# Tuning a minibinder against a STAS domain protein

The target was a STAS domain-containing protein from Planctomycetia, possibly a single domain of it: MLNFTTSETGGVMIVSFEAVEEENLDWQFSRRDWLYKTIESREDGRFALDLTDVGYLASSEIGFLVTVKRRIDRRKGQLVLYGVAPYVLDIFRTMNLHKILEVADTRTAALARLRT

The starting design was a 77-residue minibinder: MDDKNKYMFQFIKSMMKHLLEEAKRNGFSPKLIERLEATLEEFEEVSKKNPDDGEIIDPYLPLLDEFLDELEKERKQ

The two are predicted to dock like this:
Amino acid sequence: MLNFTTSETGGVMIVSFEAVEEENLDWQFSRRDWLYKTIESREDGRFALDLTDVGYLASSEIGFLVTVKRRIDRRKGQLVLYGVAPYVLDIFRTMNLHKILEVADTRTAALARLRT
Amino acid sequence: MDDKNKYMFQFIKSMMKHLLEEAKRNGFSPKLIERLEATLEEFEEVSKKNPDDGEIIDPYLPLLDEFLDELEKERKQ
């Protein structure tokens, strides 16, 4: 699973994915679990995923993104992705993920959509 | 059926099928393969019986995480 960092701006939690993969499985599982719990603690939470540094997604990352989307939806939250490379958009289109995941062209556009 | 439910159900089915095919192709654990087969069959039945209930996927999210983790462990052996 790709590493990520989090930040917050204007009431939106931004999850920024990194290109470097973590090989420590226990650390990966704990980071994923932490993010799920953080998402589930926020009713009506607003989230942006920054994929700027991501040129490829393996099946585990794709499953992770959809799980994140569902967990946010369960709390009546919102999710917008941005920085999605054309190759990754092609993967989304092939898997009909564009029907599930909202993608904005830029960080500014993503944040604007997340404003009520 | 809500359009979002339809695509989410399709994604869950497709992901489990993909993981199952990878496990078979690479000769991963027979127990993992059996669990994937059983879980996929169960999900197909539950989703057919409850096409308008998006909440039926929720028990499968932890299972999907477990399957992805198991495949990652198998790949790194």

The site was mostly helical. The binder's first helix laid Tyr7, Met8, Phe11 and Met15 across a hydrophobic patch formed by target Ile62, Gly63, Val66, Met95, Leu97 and Ile100. Its third helix faced more polar ground, with Asp58 meeting target Arg70 and Arg74, and Asp65 and Asp69 lying against target Arg32.

All structures were predicted, and every gain, loss or tie in binding was computed rather than measured. A script chose the substitutions, building each variant from the best design so far, the current lead.

## Variant 1

Asp65Trp + Lys76His underperformed the starting design in silico by a wide margin. In the third helix, Asp65 had hydrogen-bonded to target Tyr36, and Lys76 to the backbone of target Glu23. A bulky indole and a shorter histidine may have suited neither role, but the variant could not be placed reliably on the target.

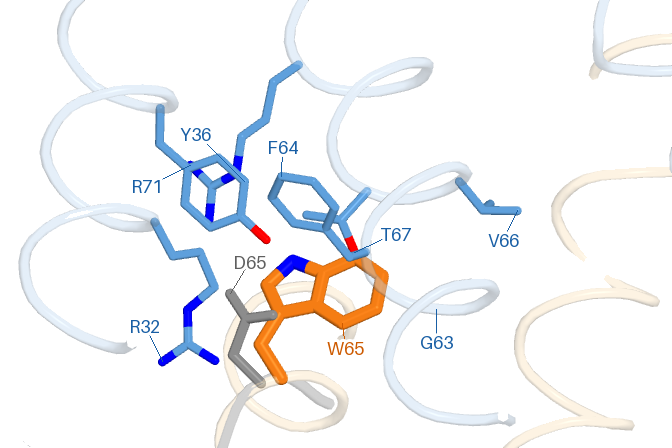
Asp65Trp overlaid on the earlier pose near target Arg32 and Tyr36, with the old side chain gray, the new one orange and target residues blue. These views use one predicted model apiece and draw its polar contacts as dashes; the text follows the consensus of the predictions, so the two can differ.

## Variant 2

The predicted effect of Lys4Asp + Lys73Leu + Lys76Ile was negative. Both new hydrophobic side chains rested on target Leu25, but position 73 lost target Phe29 and position 76 lost its hydrogen bond to target Glu23. Those losses may have outweighed removing the positive charge of Lys4 from beside target Lys69.

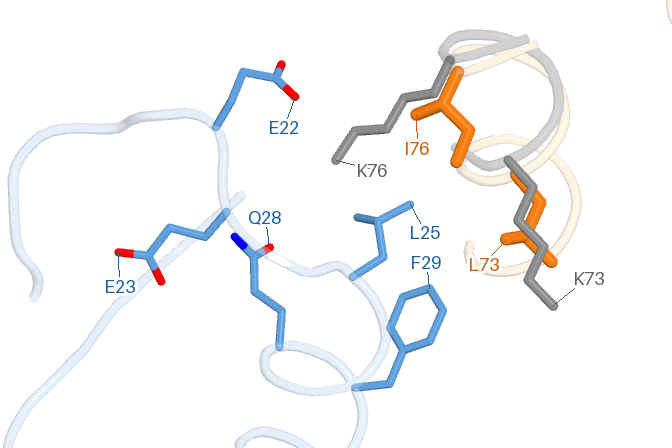
Lys76Ile and Lys73Leu with target Glu23, Leu25 and Phe29.

## Variant 3

Tyr7Ser + Gln10Thr + Phe11Trp + Glu55Tyr was computed to be strongly unfavorable, and no trustworthy complex emerged. Tyr7 had covered target Asn96, Lys99 and Ile100, while Phe11 sat at the center of the hydrophobic patch. Shrinking one while enlarging the other could have unsettled the first helix's fit, although no single substitution could be blamed.

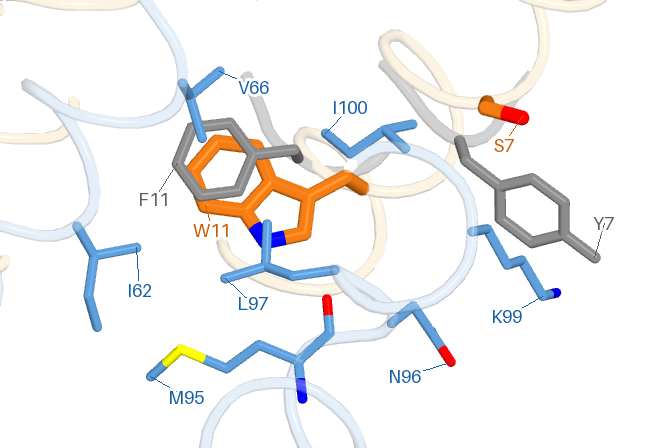
Phe11Trp and Tyr7Ser with target Val66, Leu97, Lys99 and Ile100.

## Variant 4

With Glu55Phe + Asp65Tyr + Asp69Ser, the design greatly underperformed in silico. Its position on the target was uncertain. Each substitution stripped an acid from the third helix, including Asp69, the salt-bridge partner of target Arg32. That probably made the helix a poorer match for an arginine-rich surface.

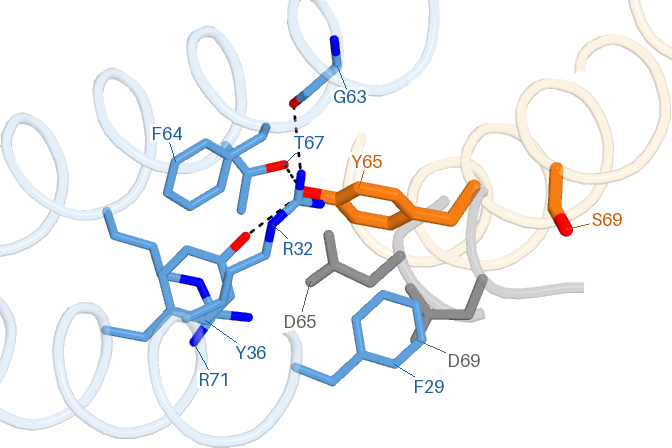
Asp65Tyr and Asp69Ser with target Phe29, Arg32 and Tyr36.

## Variant 5

Gly54Ser + Ile57Arg + Asp65Asn + Arg75Leu had a large negative predicted effect. No dependable pose resulted, leaving only the old contacts as clues. Ile57 had leaned on target Arg70, where another arginine could be repelled. The variant also neutralized Asp65 and removed the side chain that hydrogen-bonded to target Ser59, binder Arg75.

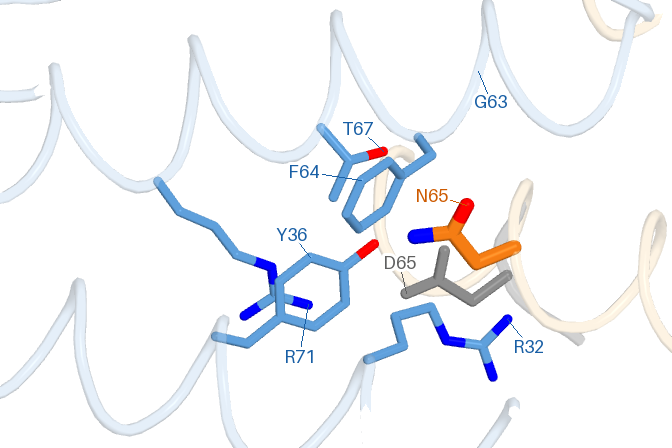
Asp65Asn overlaid on the earlier pose, with target Arg32, Tyr36 and Thr67.

## Variant 6

Met8Tyr + Pro62Asp outperformed the starting design in silico and became the current lead. In the first helix, Tyr8 kept methionine's packing against target Val66 and Ile100, and added hydrogen bonds to target Asp73 and the Arg70 backbone. Tyrosine plausibly suited this border, offering a ring to the hydrophobic side and a hydroxyl to the polar side.

In the third helix, Pro62 had only grazed target Arg71, whereas Asp62 formed a salt bridge with it. Binder Lys4 and Glu55 also gained salt bridges, to target Asp73 and Arg74 respectively, although Asp65 lost its packing on target Arg32 and its bond to target Tyr36. Either substitution, or both, could have driven the gain.

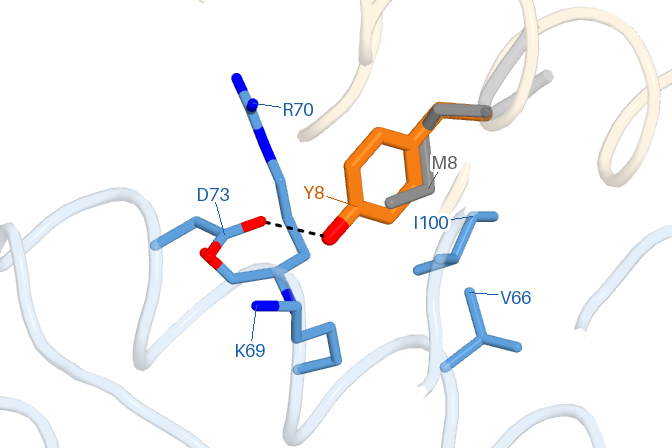
Met8Tyr with target Val66, Arg70, Asp73 and Ile100.

## Variant 7

Against the new lead, Tyr8Arg + Phe11Tyr + Ile57Asp was computed to be highly unfavorable. Arg8 gave up the tyrosine's hydrogen bonds and put a positive charge beside target Arg70, with which position 57 also lost contact. Tyr11 kept target Val66 and Leu97 but left Ile62, Gly63 and Met95, perhaps because its hydroxyl fitted poorly on that nonpolar patch.

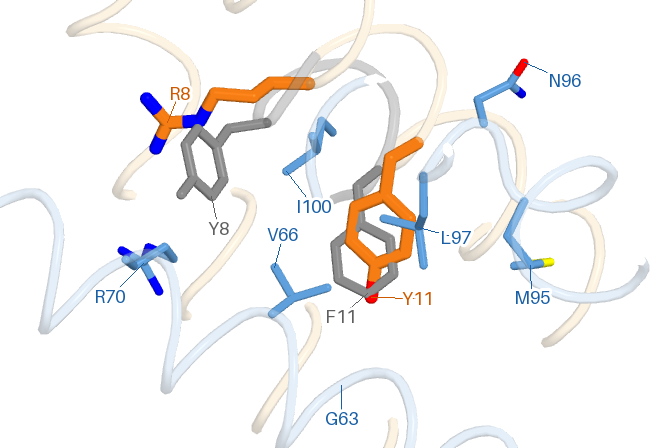
Phe11Tyr and Tyr8Arg with target Val66, Arg70 and Leu97.

## Variant 8

The predicted effect of Tyr7Met + His18Gln + Glu55Tyr + Asp58Gln was strongly negative, with no reliable arrangement of the two chains. Glu55 had paired with target Arg74, and Asp58 with target Arg70 and Arg74. Neutral replacements cannot form those salt bridges, a likely cost, though the first-helix substitutions may also have mattered.

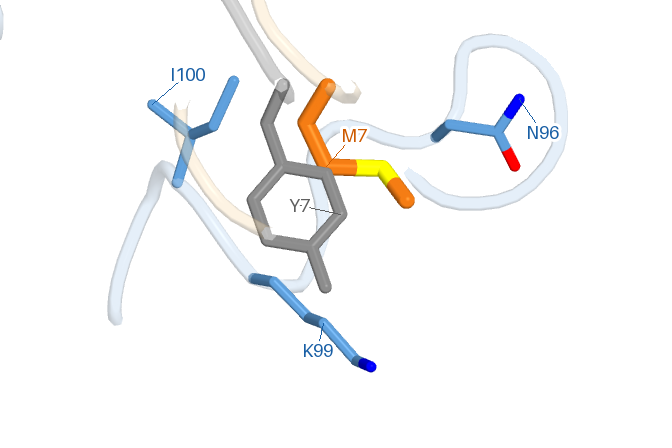
Tyr7Met with target Asn96, Lys99 and Ile100.

## Variant 9

Lys4Thr + Tyr7Asn + Asp69Lys was computed to be roughly neutral, so the current lead stayed. Asn7 remained against target Lys99 and Ile100 and added a hydrogen bond to the former's backbone. Meanwhile, positions 4 and 69 lost their salt bridges to target Asp73 and Arg32. Either those bridges contributed little, or the new bond offset their loss.

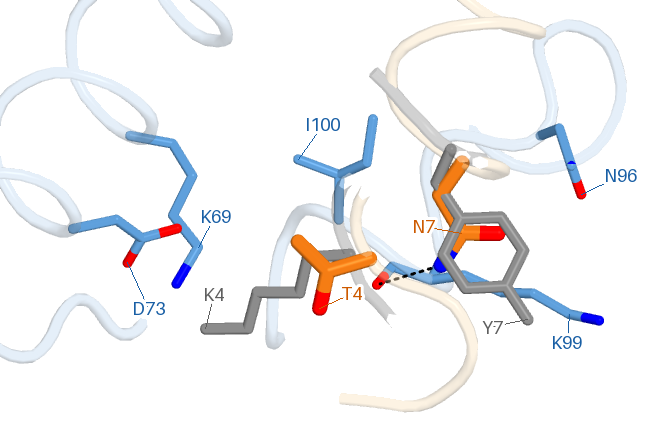
Tyr7Asn and Lys4Thr with target Asp73, Lys99 and Ile100.

## Variant 10

Lys4Glu + Phe11Val + Ile57Met + Leu61Phe underperformed in silico. Glu4 merely exchanged one charge conflict for another, pairing with target Lys69 while sitting near target Asp73. The small Val11 no longer reached target Ile62, Gly63 or Met95, and Met57 only brushed target Arg70. New packing between Phe61 and target Val66 apparently did not compensate.

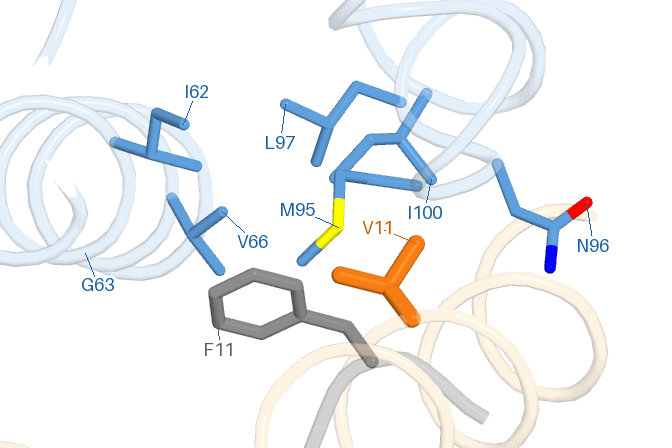
Phe11Val with target Ile62, Val66, Met95 and Leu97.

## Variant 11

For Lys4Met + Leu19Arg + Asp58Val + Leu68Lys, the predicted effect was large and negative. The binder found no convincing placement. Valine removed the acid that had engaged target Arg70 and Arg74, while Lys68 put a charge where leucine had rested on target Ser59 and Ser60. Either could have hurt, as could the overall shift toward positive charge.

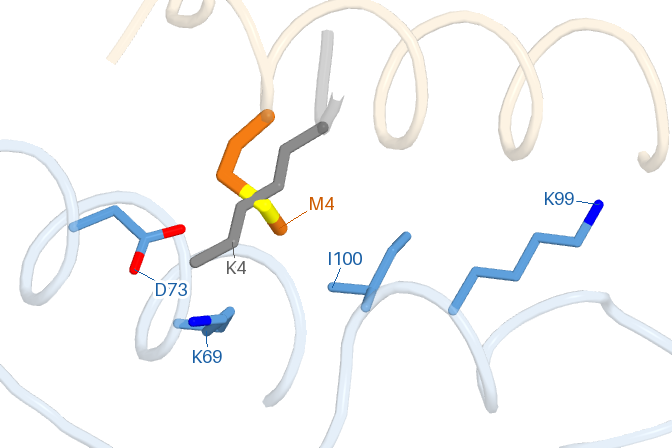
Lys4Met with target Lys69, Asp73 and Lys99.

## Variant 12

Tyr7Asn + Phe11Trp + Ser14Gln + Leu68Gln was computed to be favorable, and all four substitutions were carried forward. Trp11 covered much the same patch as phenylalanine, trading target Met95 for Ile100. Around it, the new amides found hydrogen bonds: Asn7 to the backbone of target Lys99, and Gln14 to target Asn96, where serine had made no lasting contact. In the third helix, Gln68 kept leucine's packing and bonded to target Ser59.

The gain may have come from adding polar contacts around a well-covered hydrophobic center. Phe11Trp had also appeared in variant 3, so tryptophan alone did not guarantee an improvement.

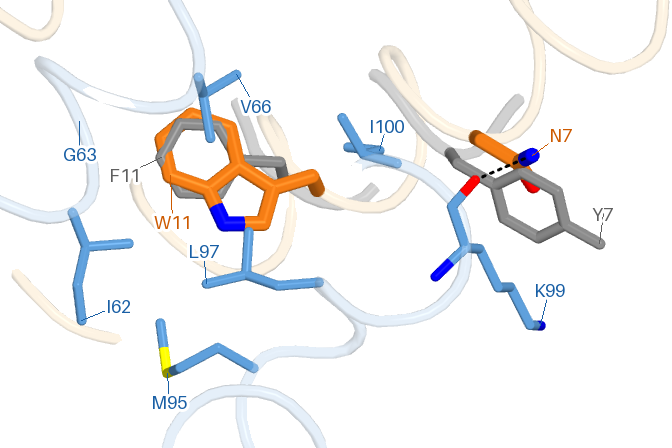
Phe11Trp and Tyr7Asn with target Ile62, Val66, Lys99 and Ile100.

## Variant 13

Gln10Ser + Gly54Arg + Asp65Tyr + Gln68Leu heavily underperformed the updated lead in silico. Leu68 could not keep glutamine's hydrogen bonds to target Ser59. Tyr65 settled against target Gly63 and Val66, while binder Trp11 lost the former and Tyr8 the latter, suggesting that the new ring competed with the first helix for space.

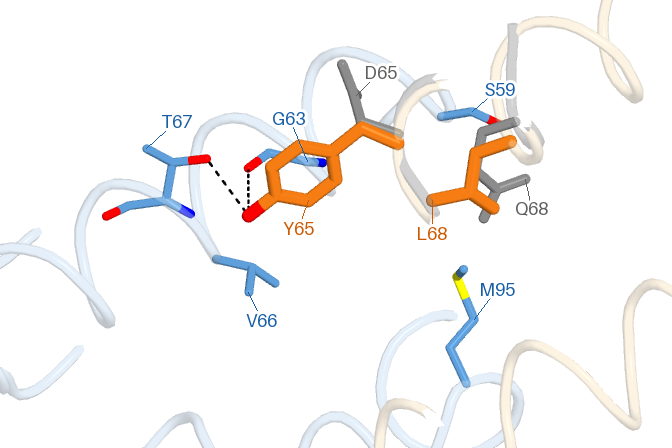
Gln68Leu and Asp65Tyr with target Ser59, Gly63 and Val66, the old binder overlaid on the new pose.

## Variant 14

Trp11Met + Met15Tyr + Gly54Trp + Leu61Gln was computed to be very unfavorable. Met11 lost target Ile62 and Gly63, although Tyr15 picked them up. Tyr8 lost target Val66 and its bond to the target Arg70 backbone, and Gln14 lost its bond to target Asn96. New polar contacts elsewhere seemingly could not make up for a disturbed center.

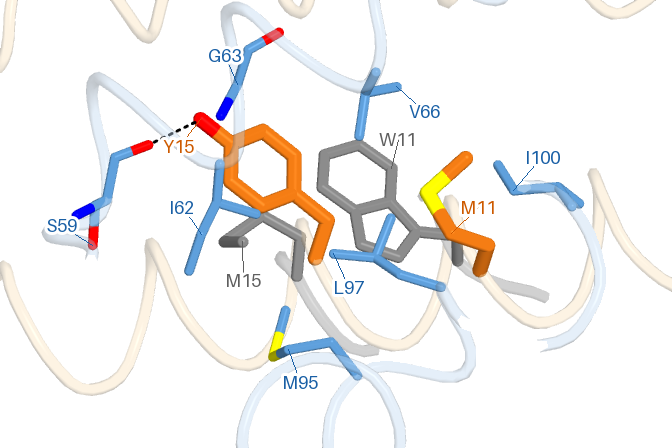
Trp11Met and Met15Tyr with target Ser59, Ile62, Gly63 and Val66.

## Variant 15

A strongly negative predicted effect followed Tyr8Glu + Trp11Phe + Leu61Met + Gln68Leu. Glu8 retained only target Ile100, possibly because target Asp73 repelled it. The binder shifted, and the lead's hydrogen bonds from positions 7, 8, 14 and 68 disappeared. Phe11 still covered the hydrophobic patch, making the lost polar contacts the likelier explanation.

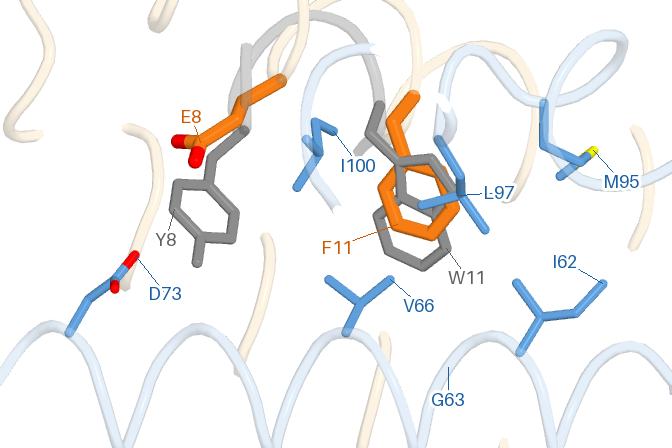
Trp11Phe and Tyr8Glu with target Val66, Asp73 and Ile100.

## Variant 16

In silico, Tyr8Ile + Trp11Gly + Ile57Asp underperformed severely and gave no credible complex. Glycine removed the ring at the center of the patch, isoleucine could not supply Tyr8's hydrogen bonds, and aspartate replaced a hydrophobic neighbor of target Arg70. Probably too little of the interface survived.

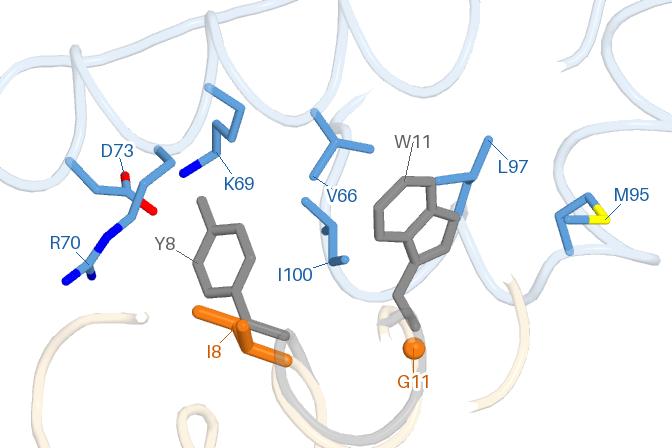
Tyr8Ile and Trp11Gly overlaid on the earlier pose, with target Val66, Arg70, Asp73 and Leu97.

## Variant 17

The predicted effect of Met15Phe + Asn50Tyr + Asp65Glu was positive, making this variant the current lead. Phe15 kept methionine's contacts with target Ser59 and Met95 and extended onto target Ile62 and Gly63. Asp65 had scarcely reached target Arg32, but glutamate, one methylene longer, formed a salt bridge with it and a hydrogen bond to target Tyr36.

Binder His18 and Glu22 gained hydrogen bonds to target Ser59, while Gln68 kept only its bond to that residue's backbone. Tyr50, in a loop, made no persistent target contact. Broader packing and longer reach were therefore the likeliest contributors, though neither was tested alone.

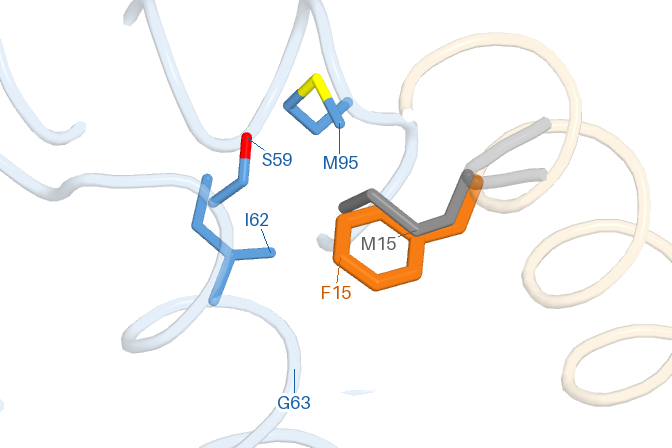
Met15Phe with target Ser59, Ile62, Gly63 and Met95.

## Variant 18

Lys4Asn + Glu65Asp was computed to be far less favorable than that lead. Asn4 replaced the salt bridge to target Asp73 with a hydrogen bond, and the shortened Asp65 lost target Arg32 and Tyr36 altogether. Because variant 9 had tolerated losing Lys4, the result pointed toward side-chain length at position 65, without proving it.

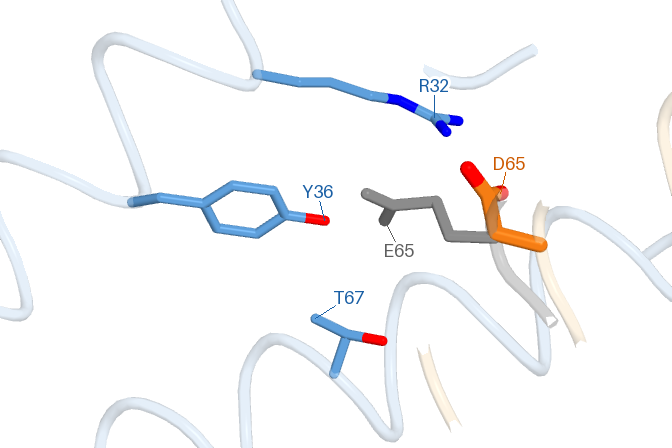
Glu65Asp with target Arg32, Tyr36 and Thr67.

## Variant 19

Tyr8Lys + Gly54Asp + Glu65Met + Gln68Asn greatly underperformed in silico, and its pose was unresolved. Lysine put a positive charge where Tyr8 had lain against target Arg70, and methionine could not form a salt bridge with target Arg32. The shorter Asn68 may also have fallen short of target Ser59.

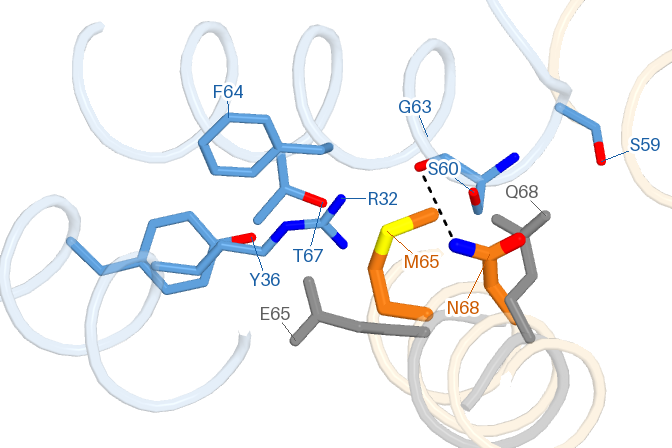
Glu65Met and Gln68Asn with target Arg32, Tyr36, Ser59 and Ser60.

## The final design

The best design overall was variant 17: MDDKNKNYFQWIKQFMKHLLEEAKRNGFSPKLIERLEATLEEFEEVSKKYPDDGEIIDPYLDLLEEFQDELEKERKQ

It combined Met8Tyr + Pro62Asp from variant 6, Tyr7Asn + Phe11Trp + Ser14Gln + Leu68Gln from variant 12, and its own Met15Phe + Asn50Tyr + Asp65Glu. It far outperformed the starting design in silico, and its interface was predicted with confidence.

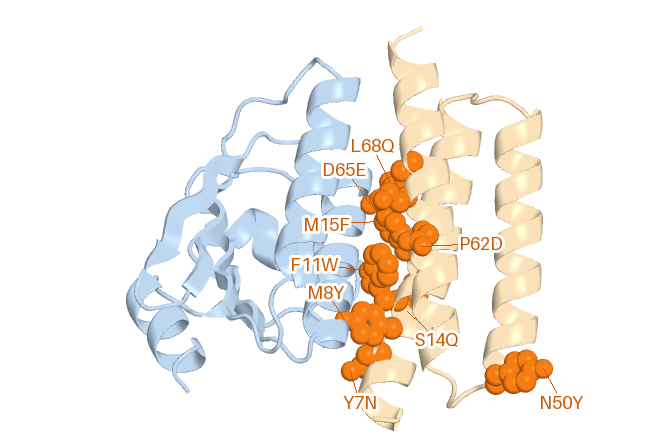
The final complex, with the target pale blue, the binder pale orange and side chains that differ from the start as orange spheres.

## What this target wants from a binder

The predictions favored an aromatic face on the first helix: tyrosine at position 8 to reach target Arg70 and Asp73, tryptophan or phenylalanine at 11 over the hydrophobic center, and phenylalanine at 15 to extend that cover. Around it, they favored hydrogen-bonding amides at binder positions 7, 14 and 68, facing target Lys99, Asn96 and Ser59.

On the third helix, they favored acids at 55, 58 and 62 opposite target Arg70, Arg71 and Arg74, with binder Ile57 and Leu61 packed alongside. Position 65 appeared to need both negative charge and glutamate's reach to engage target Arg32 and Tyr36.

Variants fared poorly when they put a charge at 8 or 57, a small or flexible residue or tyrosine at 11, a neutral residue at 58, or an aromatic ring at 65. Since every variant combined substitutions, these preferences are inferences from recurring patterns in the predictions.